# Fitting a helical minibinder to ribosome-binding factor A

A methionine projects from a loop of ribosome-binding factor A from Phycisphaerae, offering a flexible, nonpolar side chain to an approaching binder. Just beyond it in the target runs a short strand, with a second methionine nearby and helices to either side.

Target sequence: MSSHRVERVASVVRMVVSDAIANRLSDPRISHMSSVTRVEVSGDLRYATVLVSVMGSDTEGRRTLAGLQHARGYVQSLLAKRLTLRQCPLLRFQLDESIKRGSETVRLIEQTMAHDRPEATPAGEATAGEPAREPERNSGAGA

The binder is a chain of 80 residues that forms three helices.

Starting sequence: MSELEKLKKEFEKRIKKAEKFLEEKKDKFEEKGFGKEREELLKFLKLLRRNFFEYGPYDASRRDLEAVEEHLKKKEKVLN

Predicted structure:
């Protein structure tokens, strides 16, 4: 598995998704102040996770994510046109909350002073065991 | 000279103008309870700058910047 190939695919995914958000998707749930922060492509090239930053409330972020999820098949087709069929990863969308949460160091310091707890989940509300992540995967089976 | 160089200069000028507004109005944003929003907008502008200079199509980054500019125009009225 070449990291060079992974980076090339990530670059194409980033371009295709950014163009789609700006110019091709008309879903009113998708915020005008949203932008791709980063793309993570699995080493086997099967999955591409697109992290999107959204200005505004958590509700605006969730609405934007819902709009992107609804448009996934269309964006997937745009991506397939830019990549070979053998190397077209399946798109996944997630919110990047780093803009809203500020520095991880600042948040960790505040939590440590308040709780005297281990640092197991300094951004735990958004990271591990978040019900929205687990239900989304299991809900896909339930849909 | 080139159209691309002109677009880059225009984008940079507009980003700097938005950043300058956010820095100059820092006390007003904080007084009105918008301090967190100001910091988030500054981080978002940094993201837009990175996206513009790393990628095409440049229209995506320009649309995002236009949205920020419209937001700041409305915010200016609220700050006054």
């Amino acid at each position: 598995m070449s990291s060079h190939r992974v980076e090339r695919v990530a670059s194409v995914v980033r371009m295709v998704v950014s163009d789609a958000i700006a110019n091709r998707l008309s879903d009113p749930r998708i915020s005008h102040m949203s932008s791709v922060t980063r793309v993570e492509v699995s080493g086997d090239l099967r999955y591409a996770t697109v992290l999107v930053s959204v200005m505004g409330s958590d509700t605006e972020g969730r609405r934007t994510l819902a709009g992107l999820q609804h448009a996934r098949g269309y964006v997937q087709s745009l991506l397939a046109k830019r990549l070979t069929l053998r190397q077209c990863p399946l798109l996944r969308f997630q919110l990047d909350e780093s803009i809203k949460r500020g520095s991880e160091t600042v948040r960790l310091i505040e939590q440590t002073m308040a709780h005297d707890r281990p640092e197991a989940t300094p951004a735990g509300e958004a990271t591990a065991g978040e019900p929205a992540r687990e239900p989304e995967r299991n809900s896909g089976a339930g849909a | 000279m080139s159209e691309l160089e002109k677009l880059k200069k225009e984008f940079e000028k507009r980003i700097k103008k938005a950043e300058k507004f956010l820095e100059e109005k820092k006390d007003k944003f904080e007084e009105k309870g918008f301090g967190k929003e100001r910091e988030e907008l500054l981080k978002f502008l940094k993201l837009l700058r990175r996206n513009f200079f790393e990628y095409g199509p440049y229209d995506a980054s320009r649309r995002d910047l236009e949205a920020v500019e419209e937001h700041l125009k409305k915010k200016e009225k609220v700050l006054n």

All structures and outcomes here come from computation rather than from measurement.

The loop methionine is the target's Met33. In the starting complex, binder Phe44 on helix 2 lies against it and against target Ser34, Ser35, Met55 and Ile99. Further along helix 2, Arg50 and Asn51 form hydrogen bonds to the target's strand, while helix 3 passes target Ala22, His32 and Met33. Each trial makes one or more swaps in the working design, meaning the best binder so far, and is judged against it. Swapped residues always belong to the binder.

## Along the binder's second and third helices

Trial 1 combines Lys36→Leu, Leu47→Asn and Ala60→Leu, which, per the model, probably lower affinity sharply. Beforehand, on helix 2, Lys36 sits near the like charge of target Arg107, and Leu47 rests on target Ser35 and Thr37. Ala60, on helix 3, grazes target Ser18 and Ala22. The variant cannot be placed reliably on the target. Lost nonpolar cover at position 47 and crowding at 60 are both plausible causes, but neither is isolated. The starting design stays.

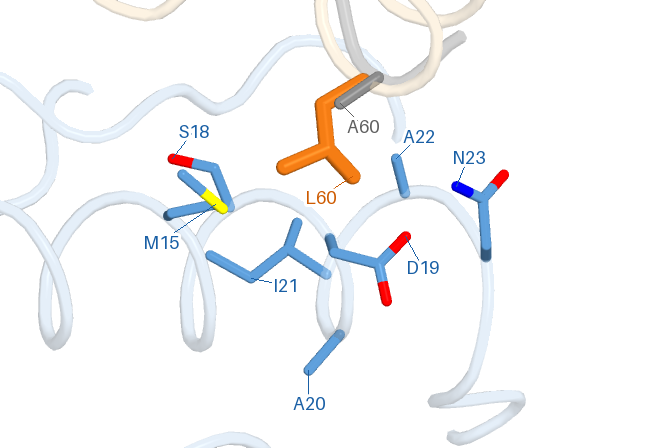
Ala60→Leu near target Ser18 and Ala22, with the variant laid onto the earlier pose, the old side chain in gray, the new one in orange and target residues in blue. Each close-up shows one of several predicted models, with close polar atoms joined by dashes; the text counts only contacts that most of the models share.

Trial 2 enters Val68→Ile, and the predicted effect is strongly unfavorable for binding. Valine, on helix 3, only brushes target Met33, yet with isoleucine no dependable arrangement of the complex emerges. So light a contact does not explain so large a loss, although the extra carbon might disturb the packing of the binder's own helices. Valine is retained.

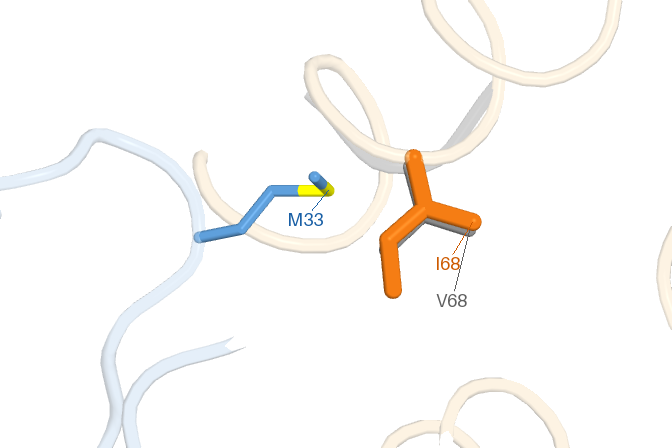
Val68→Ile beside target Met33, with the variant superimposed on the earlier pose.

For the Glu40→Ile variant of trial 3, the interface is predicted to bind worse. Glu40, on helix 2, lies against target Met55 and Ile99, neighbors that might seem to invite a nonpolar residue. The variant's position on the target is uncertain, however. Perhaps glutamate's flexible stem fits here, with its charge toward water, better than a side chain that branches beside the backbone. The swap is dropped.

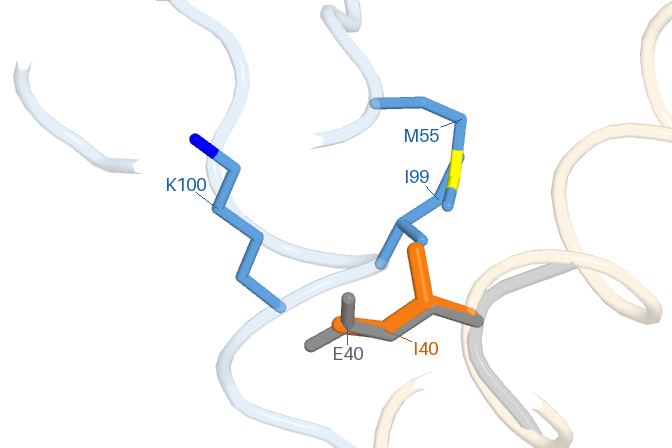
Glu40→Ile near target Met55, Ile99 and Lys100, with the variant laid onto the earlier pose.

Trial 4 makes Asp64→Pro, which the model suggests greatly boosts affinity. The aspartate on helix 3 skims target His32, Ser34 and Ser35, and the proline skims target His32, Met33 and Ser34, so the contacts offer little explanation. Proline usually disrupts a helix, but here it may adjust the backbone usefully or spare the cost of partly burying a charge. Pro64 joins the working design.

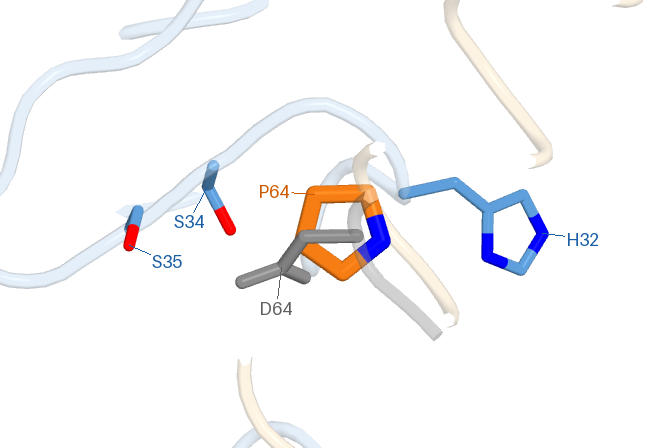
Asp64→Pro beside target His32, Ser34 and Ser35.

## The target's methionines and strand

Trial 5 pairs Leu41→Gln with Asp59→Asn, and the computed effect is unfavorable for binding. Position 41 on helix 2 still meets target Met55, and position 59 on helix 3 remains at the fringe of target Ala22 and Asn23. A polar amide is plausibly a poorer partner for methionine than leucine is, though the two swaps cannot be separated. Neither is kept.

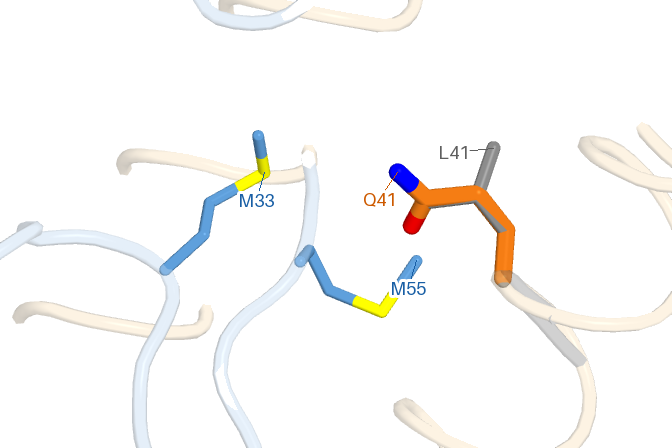
Leu41→Gln near target Met33 and Met55, with the old binder laid onto the new pose.

For His71→Leu, in trial 6, the modelled interface binds less well. Both side chains reach from helix 3 to lie against target Met33, so the contacts do not account for the difference. The flat, partly polar ring may simply suit this spot better than a branched hydrocarbon. His71 remains.

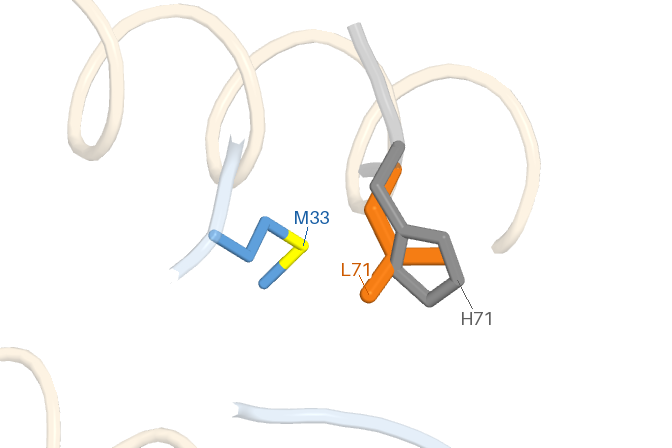
His71→Leu beside target Met33.

Trial 7 brings together Glu40→Ile, Asn51→Gln and Tyr55→Trp, and by the model's estimate affinity probably falls steeply. All lie on helix 2. Ile40 keeps glutamate's contacts with target Met55 and Lys100 but loses target Ile99, as does binder Phe44. Asn51 hydrogen-bonds to target Ser35 and the backbone of Val36, whereas the longer glutamine only grazes that strand and target Ser18. Trp55 stays on target Arg14 and also reaches Thr37. Because hydrogen bonds need precise geometry, their loss may add to the penalty already seen for Ile40 alone. The working design is unchanged.

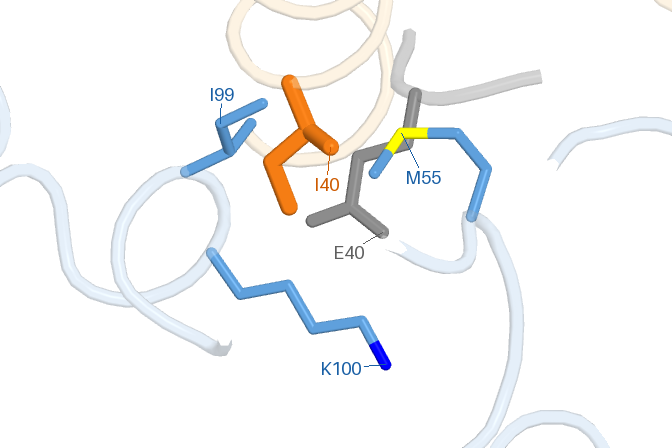
Glu40→Ile among target Met55, Ile99 and Lys100.

## The flanking target helices

Trial 8 enters Glu39→Ile, Lys43→Leu and Arg63→Lys, with a predicted effect that is favorable for binding. On helix 2, Glu39 has no lasting partner on the target, but Ile39 lies along target Ser103, Val106 and Arg107. Leu43 gives up lysine's hydrogen bond to the backbone of target Gly102 and settles against Ile99, Gly102 and Ser103 of that helix. On helix 3, Lys63 preserves arginine's packing and backbone hydrogen bond with target Ala22.

Elsewhere, binder Glu30 gains a salt bridge to target Arg107 while nearing the like charge of target Glu110, and binder Glu40 leaves target Lys100. A broader nonpolar patch against the target helix is a reasonable explanation, although no single swap can be credited. All three are carried forward.

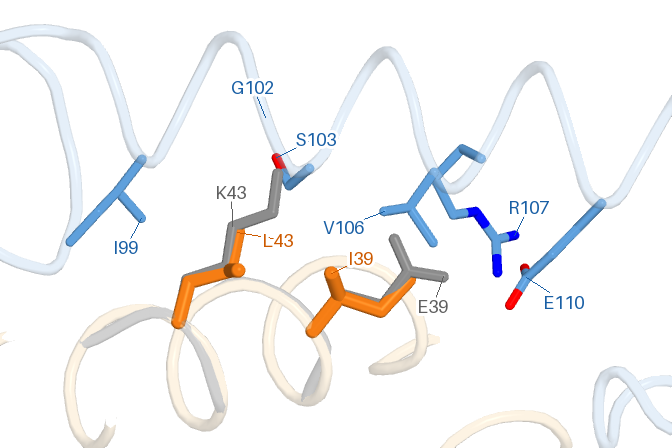
Lys43→Leu and Glu39→Ile along target Ile99, Gly102, Ser103, Val106 and Arg107, with the old binder laid onto the new pose.

For the trial 9 variant, carrying Tyr55→Asp, Asp59→Tyr and Pro64→His, the interface is expected to bind far worse. Position 55 still meets target Arg14, and position 59 still skims target Ala22 and Asn23. His64 engages more than proline does, hydrogen-bonding to the backbone of target His32 and Ser34 and pressing on Ser34 and Ser35. Binder Pro57 reaches target Met15, but binder Lys63 loses its hydrogen bond to target Ala22. The larger histidine may displace helix 3, or the tyrosine ring at 55 may be missed. Added contacts do not guarantee a better fit, and the set is discarded.

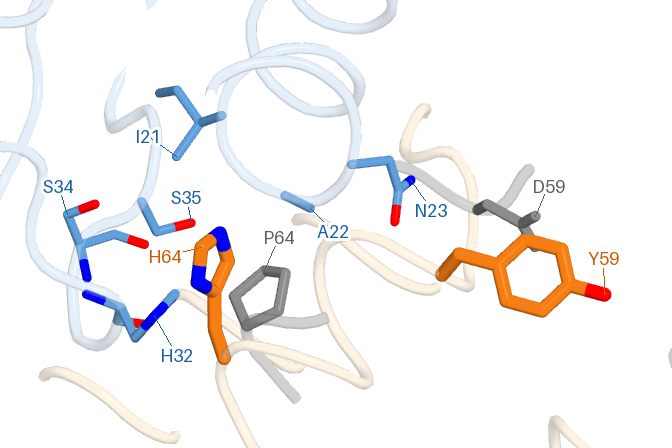
Pro64→His and Asp59→Tyr near target Ala22, Asn23, His32, Ser34 and Ser35.

Trial 10 makes Lys36→Gln, which, per the model, probably leaves affinity about where it is. Lysine's contact with target Glu104 gives way to a hydrogen bond with target Ser103, and binder Pro57 touches target Met15. One polar arrangement seems to substitute for another, so the working design keeps Lys36.

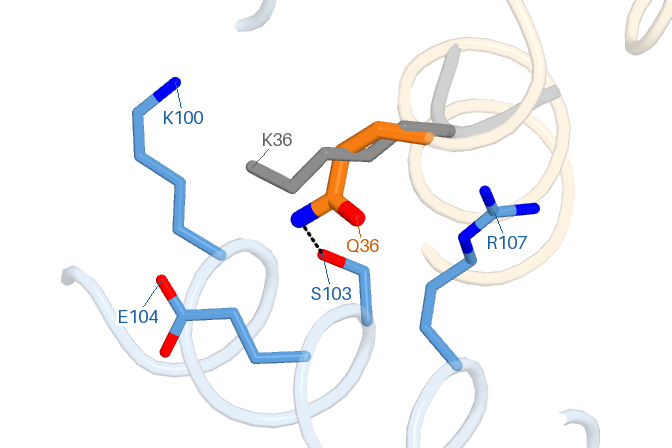
Lys36→Gln near target Lys100, Ser103, Glu104 and Arg107.

Trial 11 pairs Lys36→Phe with Leu47→Met, and the modelled effect on binding is unfavorable. Phe36 adds target Arg107 to the existing contact with Glu104, and Met47 adds target Ser35 to the contact with Thr37. These gains do not explain the decline. An exposed aromatic ring or the cost of ordering a flexible methionine might offset them. Both swaps are set aside.

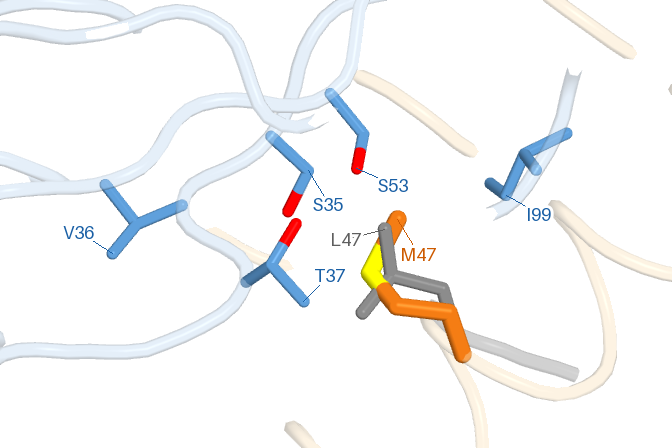
Leu47→Met near target Ser35, Val36, Thr37, Ser53 and Ile99.

With Leu41→Asp, Asp59→Phe and Lys63→Glu, in trial 12, the interface is predicted to bind much more weakly. Asp41 puts a charge against target Met55, and Phe59 drifts from target Ala22 and Asn23 to brush Ser18. Glu63 loses lysine's hold on target Ala22, only grazing it and His32, while binder Ala60 comes off target Ser18. A carboxylate is costly to shield from water and cannot donate a hydrogen bond as lysine does, so either new acid could contribute. None of the swaps is adopted.

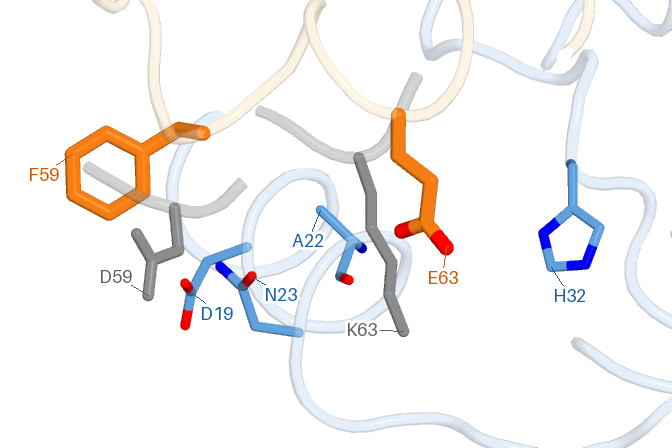
Lys63→Glu and Asp59→Phe near target Asp19, Ala22, Asn23 and His32.

## The center of the interface and its rim

Trial 13 makes Phe44→Ile alone, and the model indicates a large drop in affinity. The phenyl ring spans target Met33, Ser34, Ser35, Met55 and Ile99, and without it the binder finds no well-defined placement. Isoleucine is also nonpolar, so the ring's reach and flat shape are probably what matter. Phe44 stays.

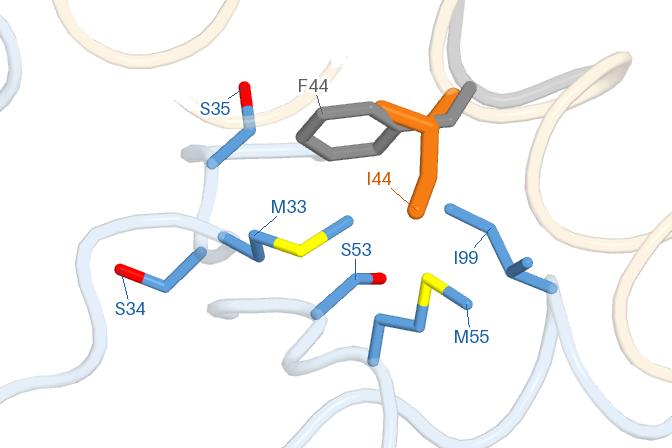
Phe44→Ile among target Met33, Ser34, Ser35, Met55 and Ile99.

Trial 14 enters Arg49→Lys, and the predicted effect is neutral for binding. Neither side chain at this helix 2 position makes a persistent contact with the target, and the positive charge is conserved, which likely explains the tolerance. Binder Pro57 again touches target Met15. The working design stands.

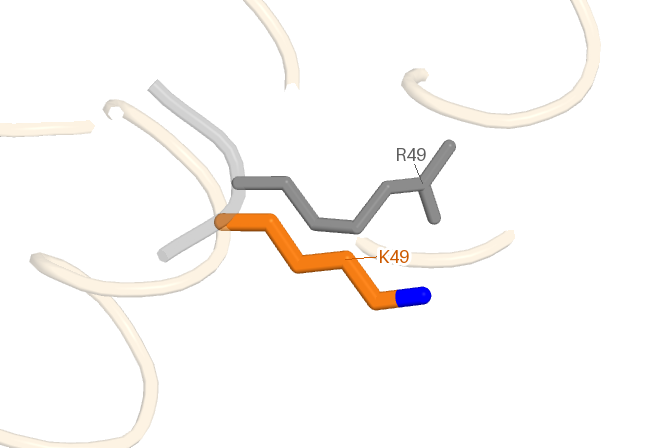
Arg49→Lys, with no target residue near enough to be drawn.

For the Phe44→Leu and Tyr58→Phe variant of trial 15, the computed interface binds far worse. Leu44 keeps target Met33, Met55 and Ile99 but no longer covers Ser34 and Ser35, although binder Leu47 now reaches the latter. On helix 3, Tyr58 rests on target Ser18, a contact that Phe58 lacks. Either swap may contribute, but the result agrees with trial 13 in suggesting that a smaller aliphatic residue cannot replace the ring at 44. Neither goes forward.

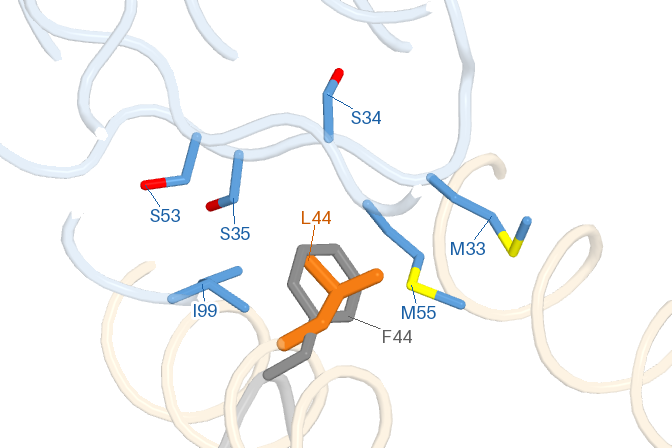
Phe44→Leu among target Met33, Ser34, Ser35, Met55 and Ile99.

Trial 16 combines Lys26→Glu and Glu54→Asp, which, according to the model, probably do not alter affinity appreciably. Position 26 on helix 1 loses a faint contact with target Glu110, and position 54 on helix 2 has no stable target partner in either form. Binder Pro57 gains target Met15 as binder Leu43 slips off target Ser103. Both swaps seem too peripheral to matter much, and neither is kept.

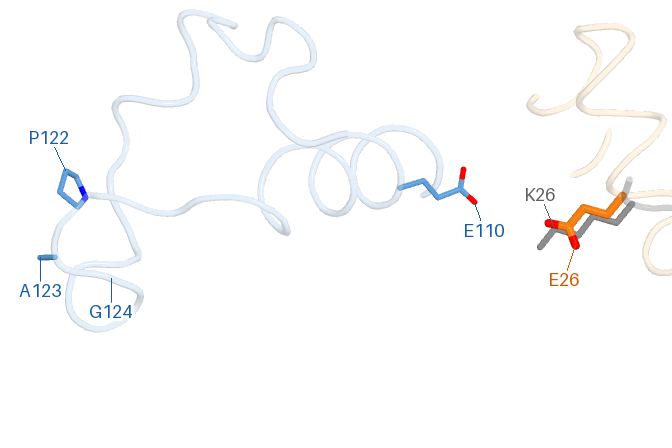
Lys26→Glu near target Glu110, Pro122, Ala123 and Gly124.

Trial 17 pairs Leu41→Phe with Leu48→Lys, and the expected effect is highly unfavorable for binding. On helix 2, Leu41 lies against target Met55 and Leu48 skims target Ser35. Neither replacement holds a contact with the target, and the binder docks differently. A bulky ring or a charge in this nonpolar stretch may be incompatible with the original fit. Both leucines remain.

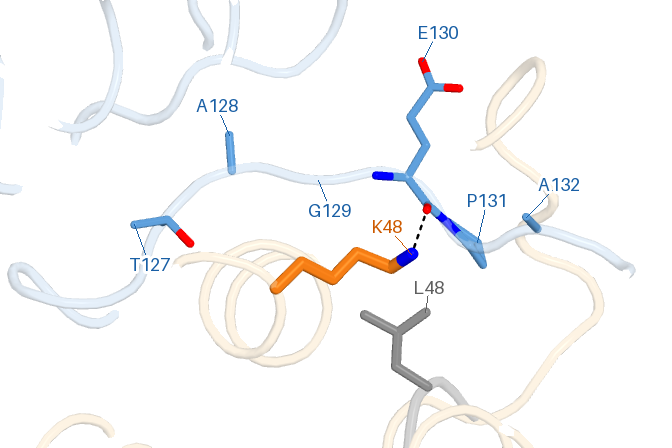
Leu48→Lys with target residues Thr127 through Ala132, the old binder being laid onto the new pose.

For the Arg49→Lys and Pro57→Leu variant of trial 18, the interface is predicted to bind better. Position 49 still has no regular target partner. Pro57, in the loop between helices 2 and 3, makes no sustained contact in the working design, whereas Leu57 lies against target Arg14 and Met15. Binder Leu47 gains target Ser35, and binder Asp59 hydrogen-bonds to target Asn23 while approaching the like charge of target Asp19. Since Arg49→Lys alone is neutral in trial 14, leucine is the likely cause, perhaps because it reaches nonpolar surface that proline meets only intermittently. Both swaps are carried forward.

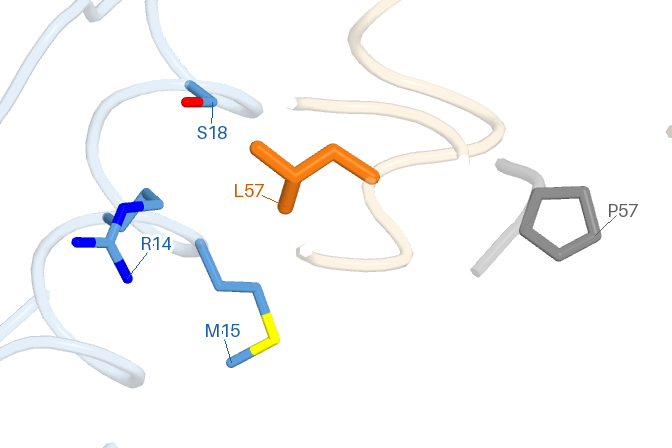
Pro57→Leu near target Arg14, Met15 and Ser18, with the old binder laid onto the new pose.

## The interface as a whole

The best design overall is that of trial 18, which carries Glu39→Ile, Lys43→Leu, Arg49→Lys, Pro57→Leu, Arg63→Lys and Asp64→Pro. It is predicted to bind far better than the starting design, and its interface is modelled with confidence.

Final sequence: MSELEKLKKEFEKRIKKAEKFLEEKKDKFEEKGFGKERIELLLFLKLLKRNFFEYGLYDASRKPLEAVEEHLKKKEKVLN

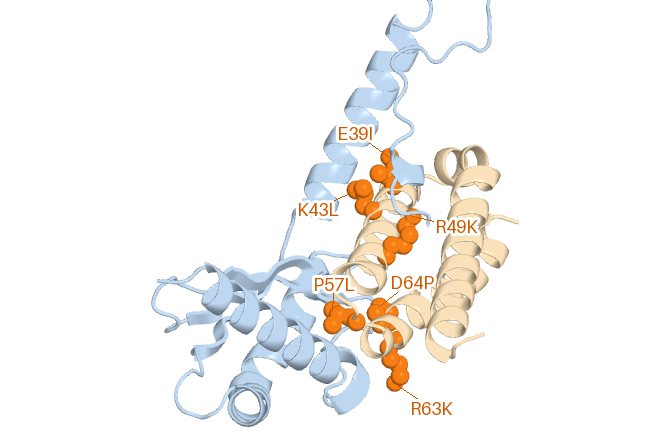
The whole final complex, with the target in pale blue, the binder in pale orange and the side chains that differ from the start as orange spheres.

The predictions favor an aromatic ring at binder position 44, spanning the target's strand and its Met33, Met55 and Ile99. Around it they favor keeping binder Glu40 and Leu41 against target Met55, and binder Val68 and His71 against target Met33. Along the target's strand, the preferred design uses Leu47 for packing and Arg50 and Asn51 for backbone hydrogen bonds, though none of these is tested alone.

On the flanks, the predictions favor aliphatic side chains: binder Ile39 and Leu43 along the target helix from Ile99 to Arg107, and binder Leu57 against target Arg14 and Met15. They also favor proline over aspartate at binder position 64, and accept a long basic residue at 63 beside target Ala22.

They argue against shrinking binder Phe44, enlarging Val68, or making positions 40 and 71 aliphatic merely because a target methionine is near. Less directly, since the evidence comes from combined swaps, they discourage polar or bulky replacements for binder Leu41, a charge at 48, a longer amide at 51 and an acid at 63.